# Replacements in a nanobody against ketosteroid isomerase

The target is ketosteroid isomerase from the Bacteroidota/Chlorobiota group: MCIRDRYMTVALGCDFGKMRQMVHQQYSYTGGDGQRREGPEVSTQTAEMYTNAFPDLKFEIKRMHSIGDTVVTEFIAHGTHRGELMGIEPTNRMVSVPVCNITEFRDEKIYSEREYFDNLLLMQQLGVEVGHAHA

Starting nanobody, numbered sequentially: QVQLVESGGGLVQAGGSLRLSCAASGFTFDILKYHWYRQAPGKEREWVAAISVEGGYTHYADSVKGRFTISRDNAKNTVYLQMNSLKPEDTAVYYCNVLSQERSYYFTDYWGQGTQVTVSA

All structures and outcomes here are computed predictions, not laboratory measurements.

## Variant 1

The binder's CDR3 takes Gln101 to Arg and Tyr106 to Ser. Gln101 hydrogen-bonds to target Asp5 and Thr9, while Tyr106 has no consistent partner.

The variant ranks higher and becomes the incumbent, the design that later replacements build on. Arg101 keeps the Thr9 bond and forms a salt bridge with Asp5, which binder Tyr105 stops touching. Charge pairing is a plausible reason, though neither replacement is tested alone.

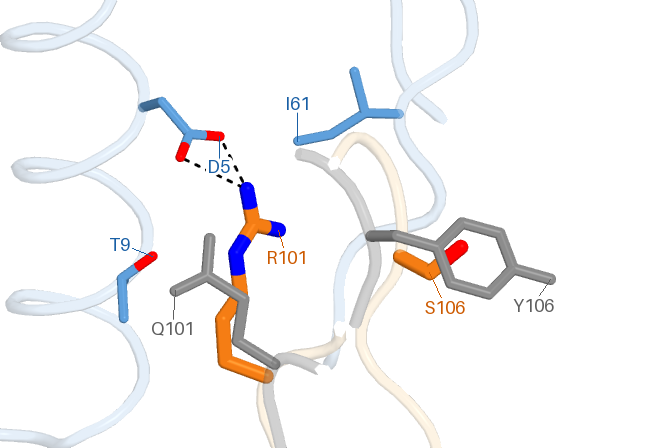
Gln101 to Arg and Tyr106 to Ser (old side chains gray, new orange), with target Asp5, Thr9 and Ile61 (blue). In every panel, a dashed line is a polar contact in that particular model; the description keeps to bonds found in a majority of the models.

## Variant 2

Leu99 to Val shortens a side chain resting on target Lys58, and Tyr105 to Gln removes a ring lying against target Ile61 and Met64.

The pair ranks far lower and is dropped. No reliable binding arrangement emerges, so lost hydrophobic packing is only a guess.

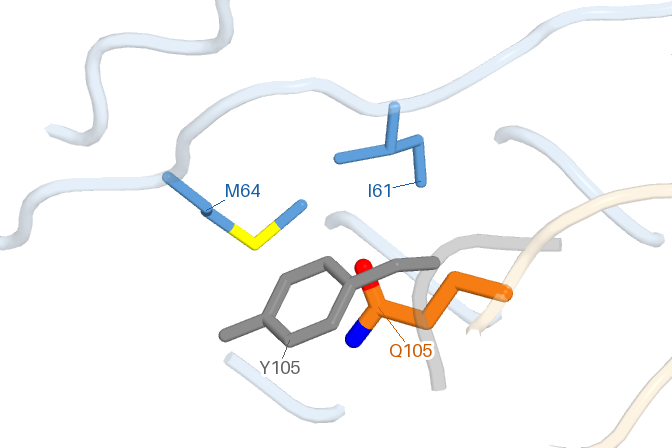
Tyr105 to Gln, with target Ile61 and Met64.

## Variant 3

The replacements are Leu32 to Tyr, His35 to Tyr, Leu99 to Asp and Asp109 to Tyr. Leu32 touches target Thr9, His35 touches target Asp56, and the other two meet target Lys58, Asp109 through a salt bridge.

This set badly underperforms in silico, so the incumbent stays. The complex is too uncertain to read, but three bulkier side chains and the loss of a charge pair could spoil the fit.

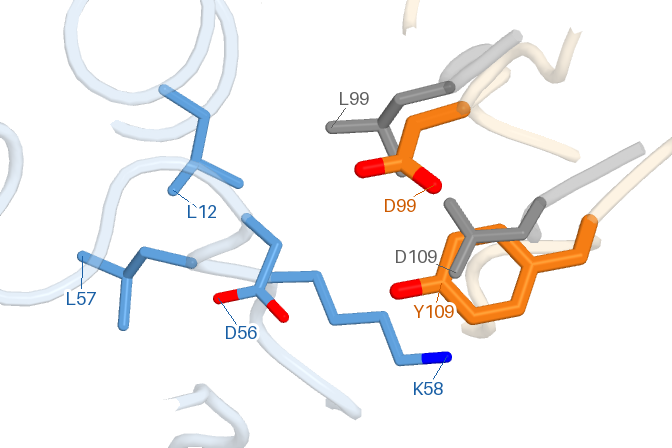
Asp109 to Tyr and Leu99 to Asp, near target Asp56 and Lys58.

## Variant 4

Tyr57 to Asn accompanies Phe107 to Met. Tyr57 lies against target Cys14 and Phe16, and Phe107 against target Thr9, Leu12 and Phe59.

The result is expected to be a much weaker binder and is discarded. Asn57 keeps only Cys14, while Met107 trades Thr9 for target Lys58 and gains a backbone hydrogen bond with Phe59. These gains apparently cannot make up for two broad aromatic surfaces.

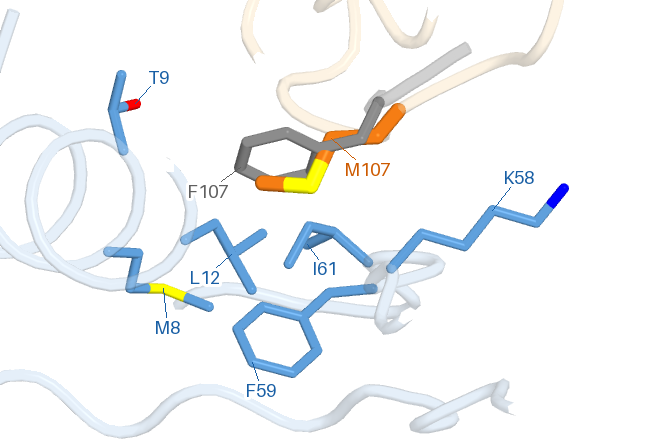
Phe107 to Met, with target Thr9, Leu12, Lys58 and Phe59.

## Variant 5

Next come Lys33 to Val and Glu54 to Tyr. Lys33 hydrogen-bonds to the backbone of target Pro55, and Glu54 sits against the like-charged target Asp15.

The incumbent holds, as this variant ranks far lower and cannot be placed with confidence. Valine's side chain cannot donate a hydrogen bond, which may outweigh any relief of repulsion.

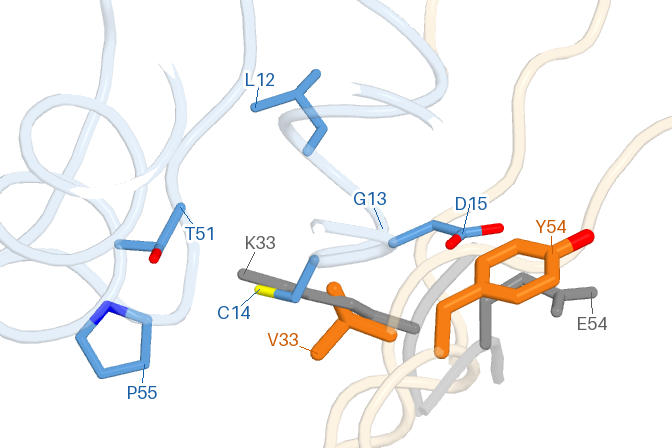
Glu54 to Tyr and Lys33 to Val, near target Asp15 and Pro55.

## Variant 6

Glu54 to Lys reverses the charge beside target Asp15. Phe107 to Tyr adds a hydroxyl to the ring touching target Thr9, Leu12 and Phe59.

Together they outperform the incumbent in silico and are carried forward. Lys54 touches Asp15 without a salt bridge, and Tyr107 retains the packing while hydrogen-bonding to Thr9's side chain and backbone. Binder Tyr105 also regains target Asp5. Relieved repulsion and the new bonds could both contribute.

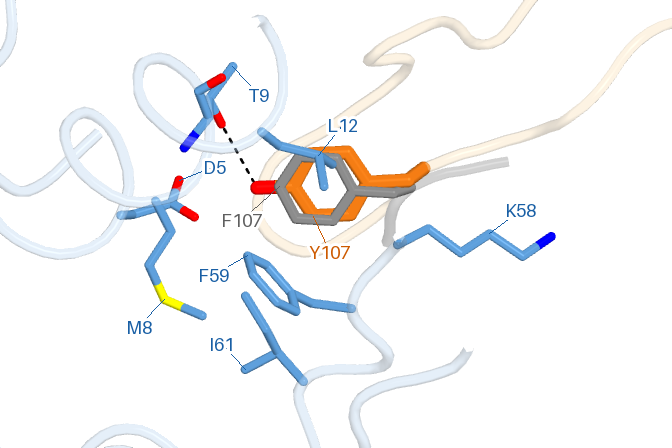
Phe107 to Tyr, with target Thr9, Leu12 and Phe59.

## Variant 7

Ser52 to Ala is paired with Thr108 to Ile. Ser52 currently touches target Cys14, whereas Thr108 makes no lasting contact.

The variant ranks lower and is not kept. Ala52 still touches Cys14 and Ile108 finds no partner, so the contacts leave the drop unexplained.

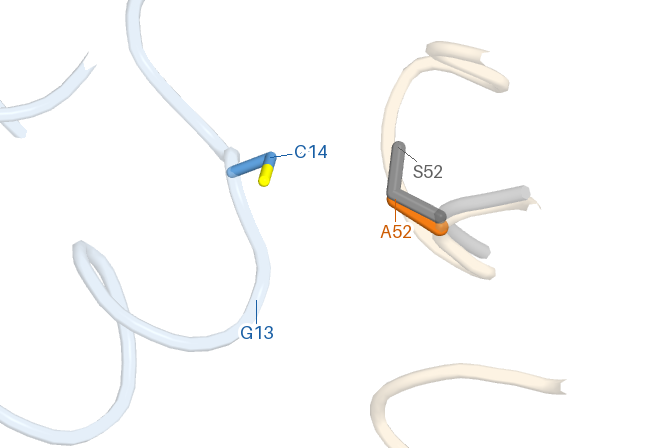
Ser52 to Ala, beside target Gly13 and Cys14.

## Variant 8

This variant combines Tyr57 to Val, Tyr105 to Ile, Tyr107 to Arg and Asp109 to Phe. On the target, Tyr57 covers Cys14 and Phe16; Tyr105 meets Asp5, Ile61 and Met64; Tyr107 engages Thr9, Leu12 and Phe59; and Asp109 pairs with Lys58.

A much weaker binder is expected, and the incumbent remains. There is no dependable model of the complex, perhaps because three rings and a salt bridge disappear at once.

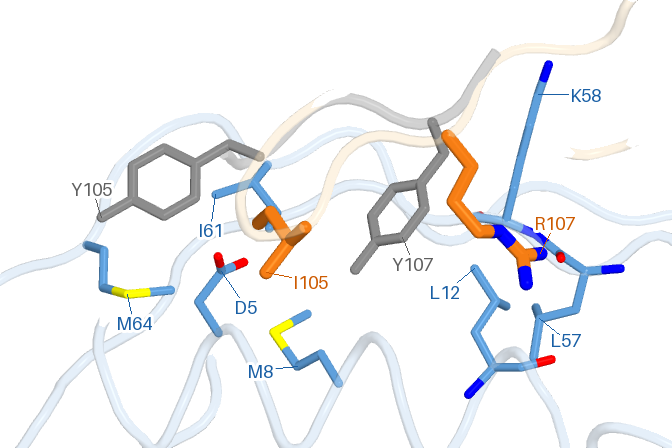
Tyr107 to Arg and Tyr105 to Ile, overlaid on the earlier design's pose, near target Leu12, Lys58 and Ile61.

## Variant 9

The binder takes Ser52 to Asp, Arg101 to Tyr, Tyr105 to Thr and Asp109 to Glu. In order, the old residues contact target Cys14; Asp5 and Thr9; Asp5, Ile61 and Met64; and Lys58.

Ranking far lower, the set is rejected. Asp52 still meets Cys14 and Glu109 preserves its salt bridge, but Tyr101 merely rests on Thr9 and Thr105 reaches only Ile61. Losing the hold on Asp5 is a likely contributor.

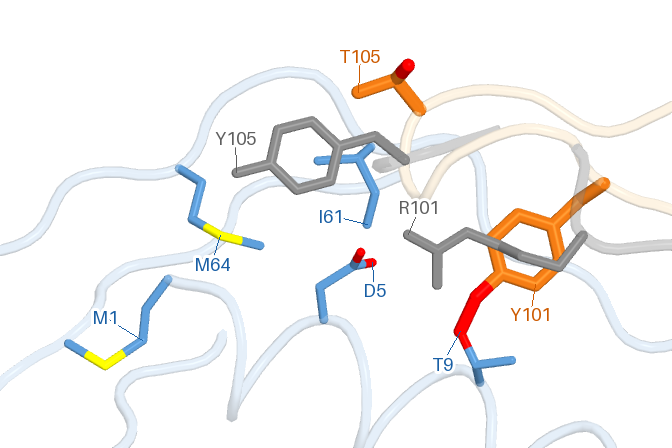
Arg101 to Tyr and Tyr105 to Thr, with target Asp5, Thr9, Ile61 and Met64.

## Variant 10

Tyr105 to Pro changes the contact with target Asp5, Ile61 and Met64, and Tyr107 to Gly the one with target Thr9, Leu12 and Phe59.

In silico the variant underperforms by a wide margin and is set aside. Pro105 only grazes Ile61, and Gly107 has no stable contact. Besides removing surface, proline and glycine may change the loop's preferred shape.

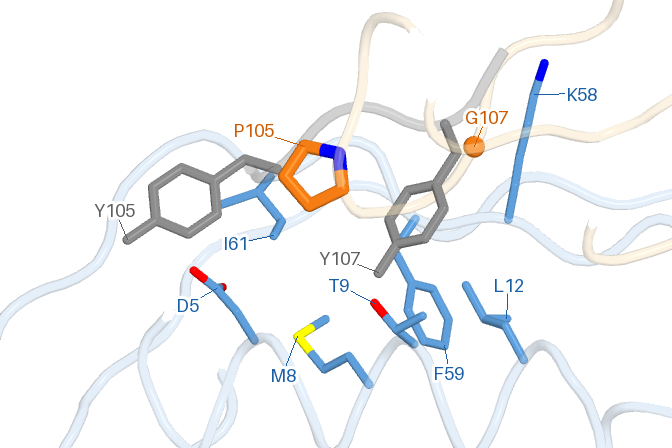
Tyr107 to Gly and Tyr105 to Pro, near target Thr9, Leu12, Phe59 and Ile61.

## Variant 11

Arg101 to Lys alters the partner of target Asp5 and Thr9, while Tyr105 to Ile replaces the ring on target Asp5, Ile61 and Met64.

The ranking is about level, leaving the incumbent in place. Lys101 reproduces arginine's salt bridge and hydrogen bond, and Ile105 touches only Ile61. This suggests that either cation serves at 101 and that the ring at 105 is dispensable.

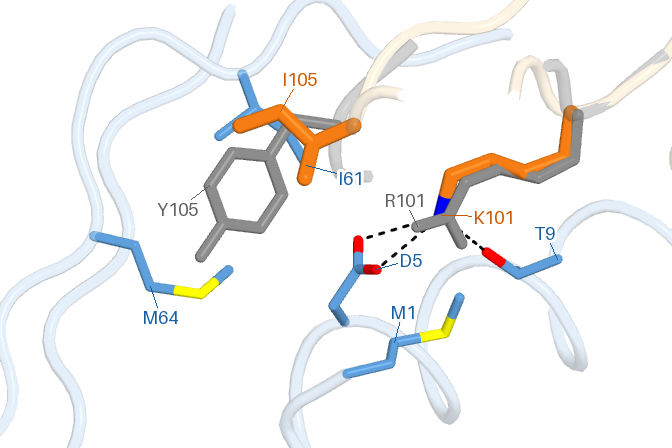
Arg101 to Lys and Tyr105 to Ile, with target Asp5, Thr9, Ile61 and Met64.

## Variant 12

Lys33 to Phe comes with Tyr107 to Thr. Lys33 bonds to target Pro55's backbone, while Tyr107 bonds to target Thr9 and lies against Leu12 and Phe59.

The pair ranks far below the incumbent and is dropped. Its placement is uncertain, but phenylalanine lacks lysine's donor group, and threonine is probably too short to stand in for tyrosine.

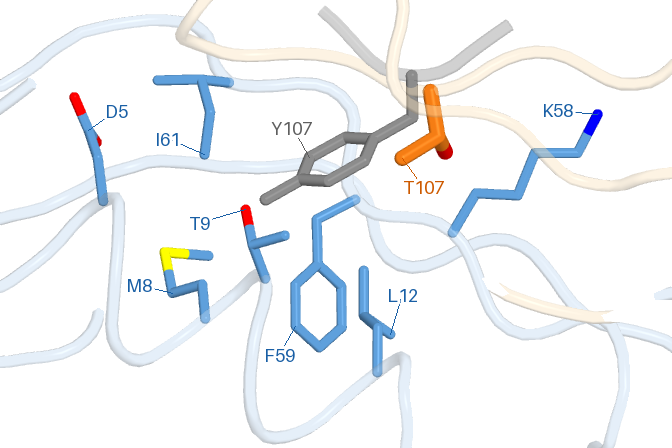
Tyr107 to Thr, with target Thr9, Leu12 and Phe59.

## Variant 13

Asp30 to Glu in CDR1 and Gly55 to Ser in CDR2 change two residues with no regular target contact.

The variant is expected to be a stronger binder and becomes the incumbent. Glu30 just brushes target Thr9. Ser55 hydrogen-bonds to the backbone of target Gly13 and Cys14 and takes over the Asp15 contact from binder Lys54. Binder Ser52 shifts from Cys14 to bond with Gly13's backbone, and Tyr57 gains a bond to target Glu48. This richer CDR2 network may explain the gain.

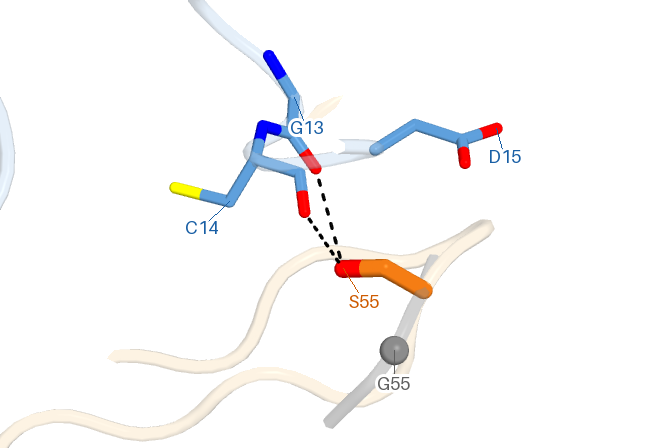
Gly55 to Ser, beside target Gly13, Cys14 and Asp15.

## Variant 14

Ser52 to Tyr enlarges the residue bonded to target Gly13. Tyr57 to Phe keeps the ring that meets target Cys14 and Phe16 but removes the hydroxyl bonded to Glu48 and Asn52.

The variant heavily underperforms in silico and is discarded. With no trustworthy geometry, crowding at 52 and lost bonds at 57 both remain possible causes.

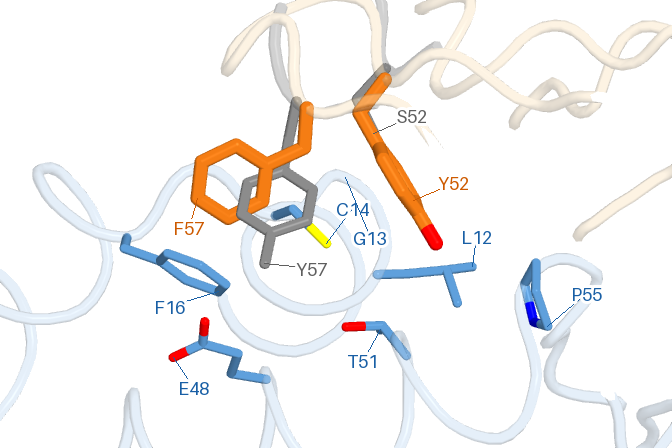
Ser52 to Tyr and Tyr57 to Phe, near target Gly13, Cys14, Phe16 and Glu48.

## Variant 15

Arg101 to Gln is combined with Tyr107 to Leu. Both old residues hydrogen-bond to target Thr9; Arg101 also pairs with target Asp5, and Tyr107 covers target Leu12 and Phe59.

Predicted binding is much weaker, so the incumbent stands. Gln101 only leans on Thr9, and Leu107 scarcely reaches Leu12. Binder His59 loses its bond to target Thr51, and binder Leu99 leaves target Lys58, suggesting a wider loosening.

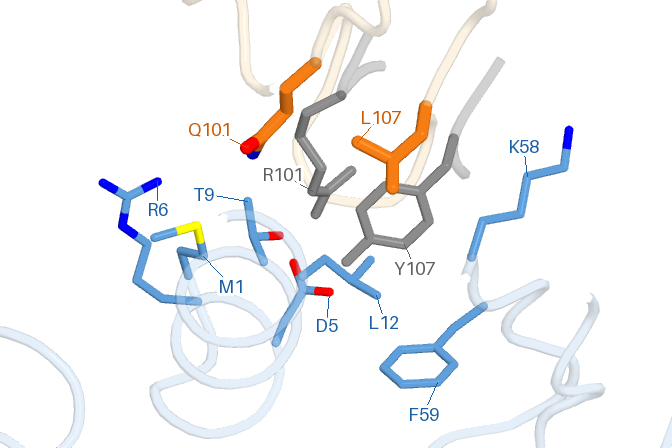
Tyr107 to Leu and Arg101 to Gln, with target Asp5, Thr9, Leu12 and Phe59.

## Variant 16

The replacements are Tyr34 to Met, Ser52 to Ala, Tyr105 to Gly and Thr108 to Val. Ser52 bonds to target Gly13, Tyr105 touches target Asp5, Ile61 and Met64, and the others have no consistent partner.

This combination ranks higher and is kept. Ala52 rests on target Cys14, while the other three new residues make no steady contact. Binder Tyr57 and Tyr107 gain packing against target Glu48 and Lys58 respectively, though binder His59 loses its bond to target Thr51. The contacts do not clearly explain the gain, and Ala52 also appears in the lower-ranked variant 7.

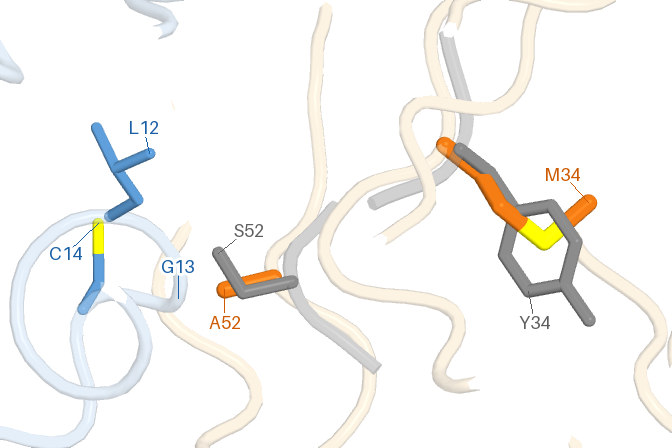
Ser52 to Ala and Tyr34 to Met, with target Leu12, Gly13 and Cys14.

## What this target wants

The best design combines variants 1, 6, 13 and 16 and ranks far above the start, with a confidently predicted interface: QVQLVESGGGLVQAGGSLRLSCAASGFTFEILKMHWYRQAPGKEREWVAAIAVKSGYTHYADSVKGRFTISRDNAKNTVYLQMNSLKPEDTAVYYCNVLSRERSGSYVDYWGQGTQVTVSA

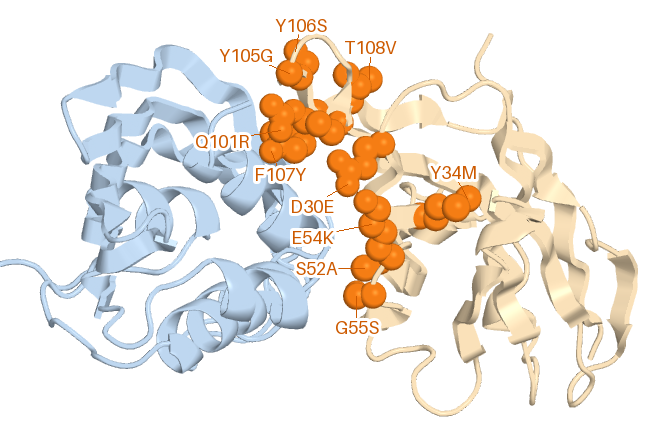
The final complex, with the target pale blue, the binder pale orange and side chains that differ from the start as orange spheres.

In the binder's CDR3, the predictions favor a cation at 101 for target Asp5, and tyrosine at 107 to bond with target Thr9 and cover Leu12 and Phe59. Every incumbent also holds target Lys58 with Leu99 and Asp109. Position 105 can do without its ring despite its early contacts.

In CDR2, they favor a small residue at 52, lysine over glutamate at 54, serine at 55 for the backbone of target Gly13 and Cys14, and tyrosine at 57 for both packing and hydrogen bonds. Lys54 ends up near target Arg6, a possible repulsion, although binder Glu30 forms a salt bridge with that arginine. In CDR1, Lys33 is worth keeping for its bond to target Pro55.

The predictions disfavor nonaromatic residues at 57 or 107, bulk at 52, and loss of charge at 33, 101 or 109. Since every variant changes several residues, each of these preferences is an inference from combinations.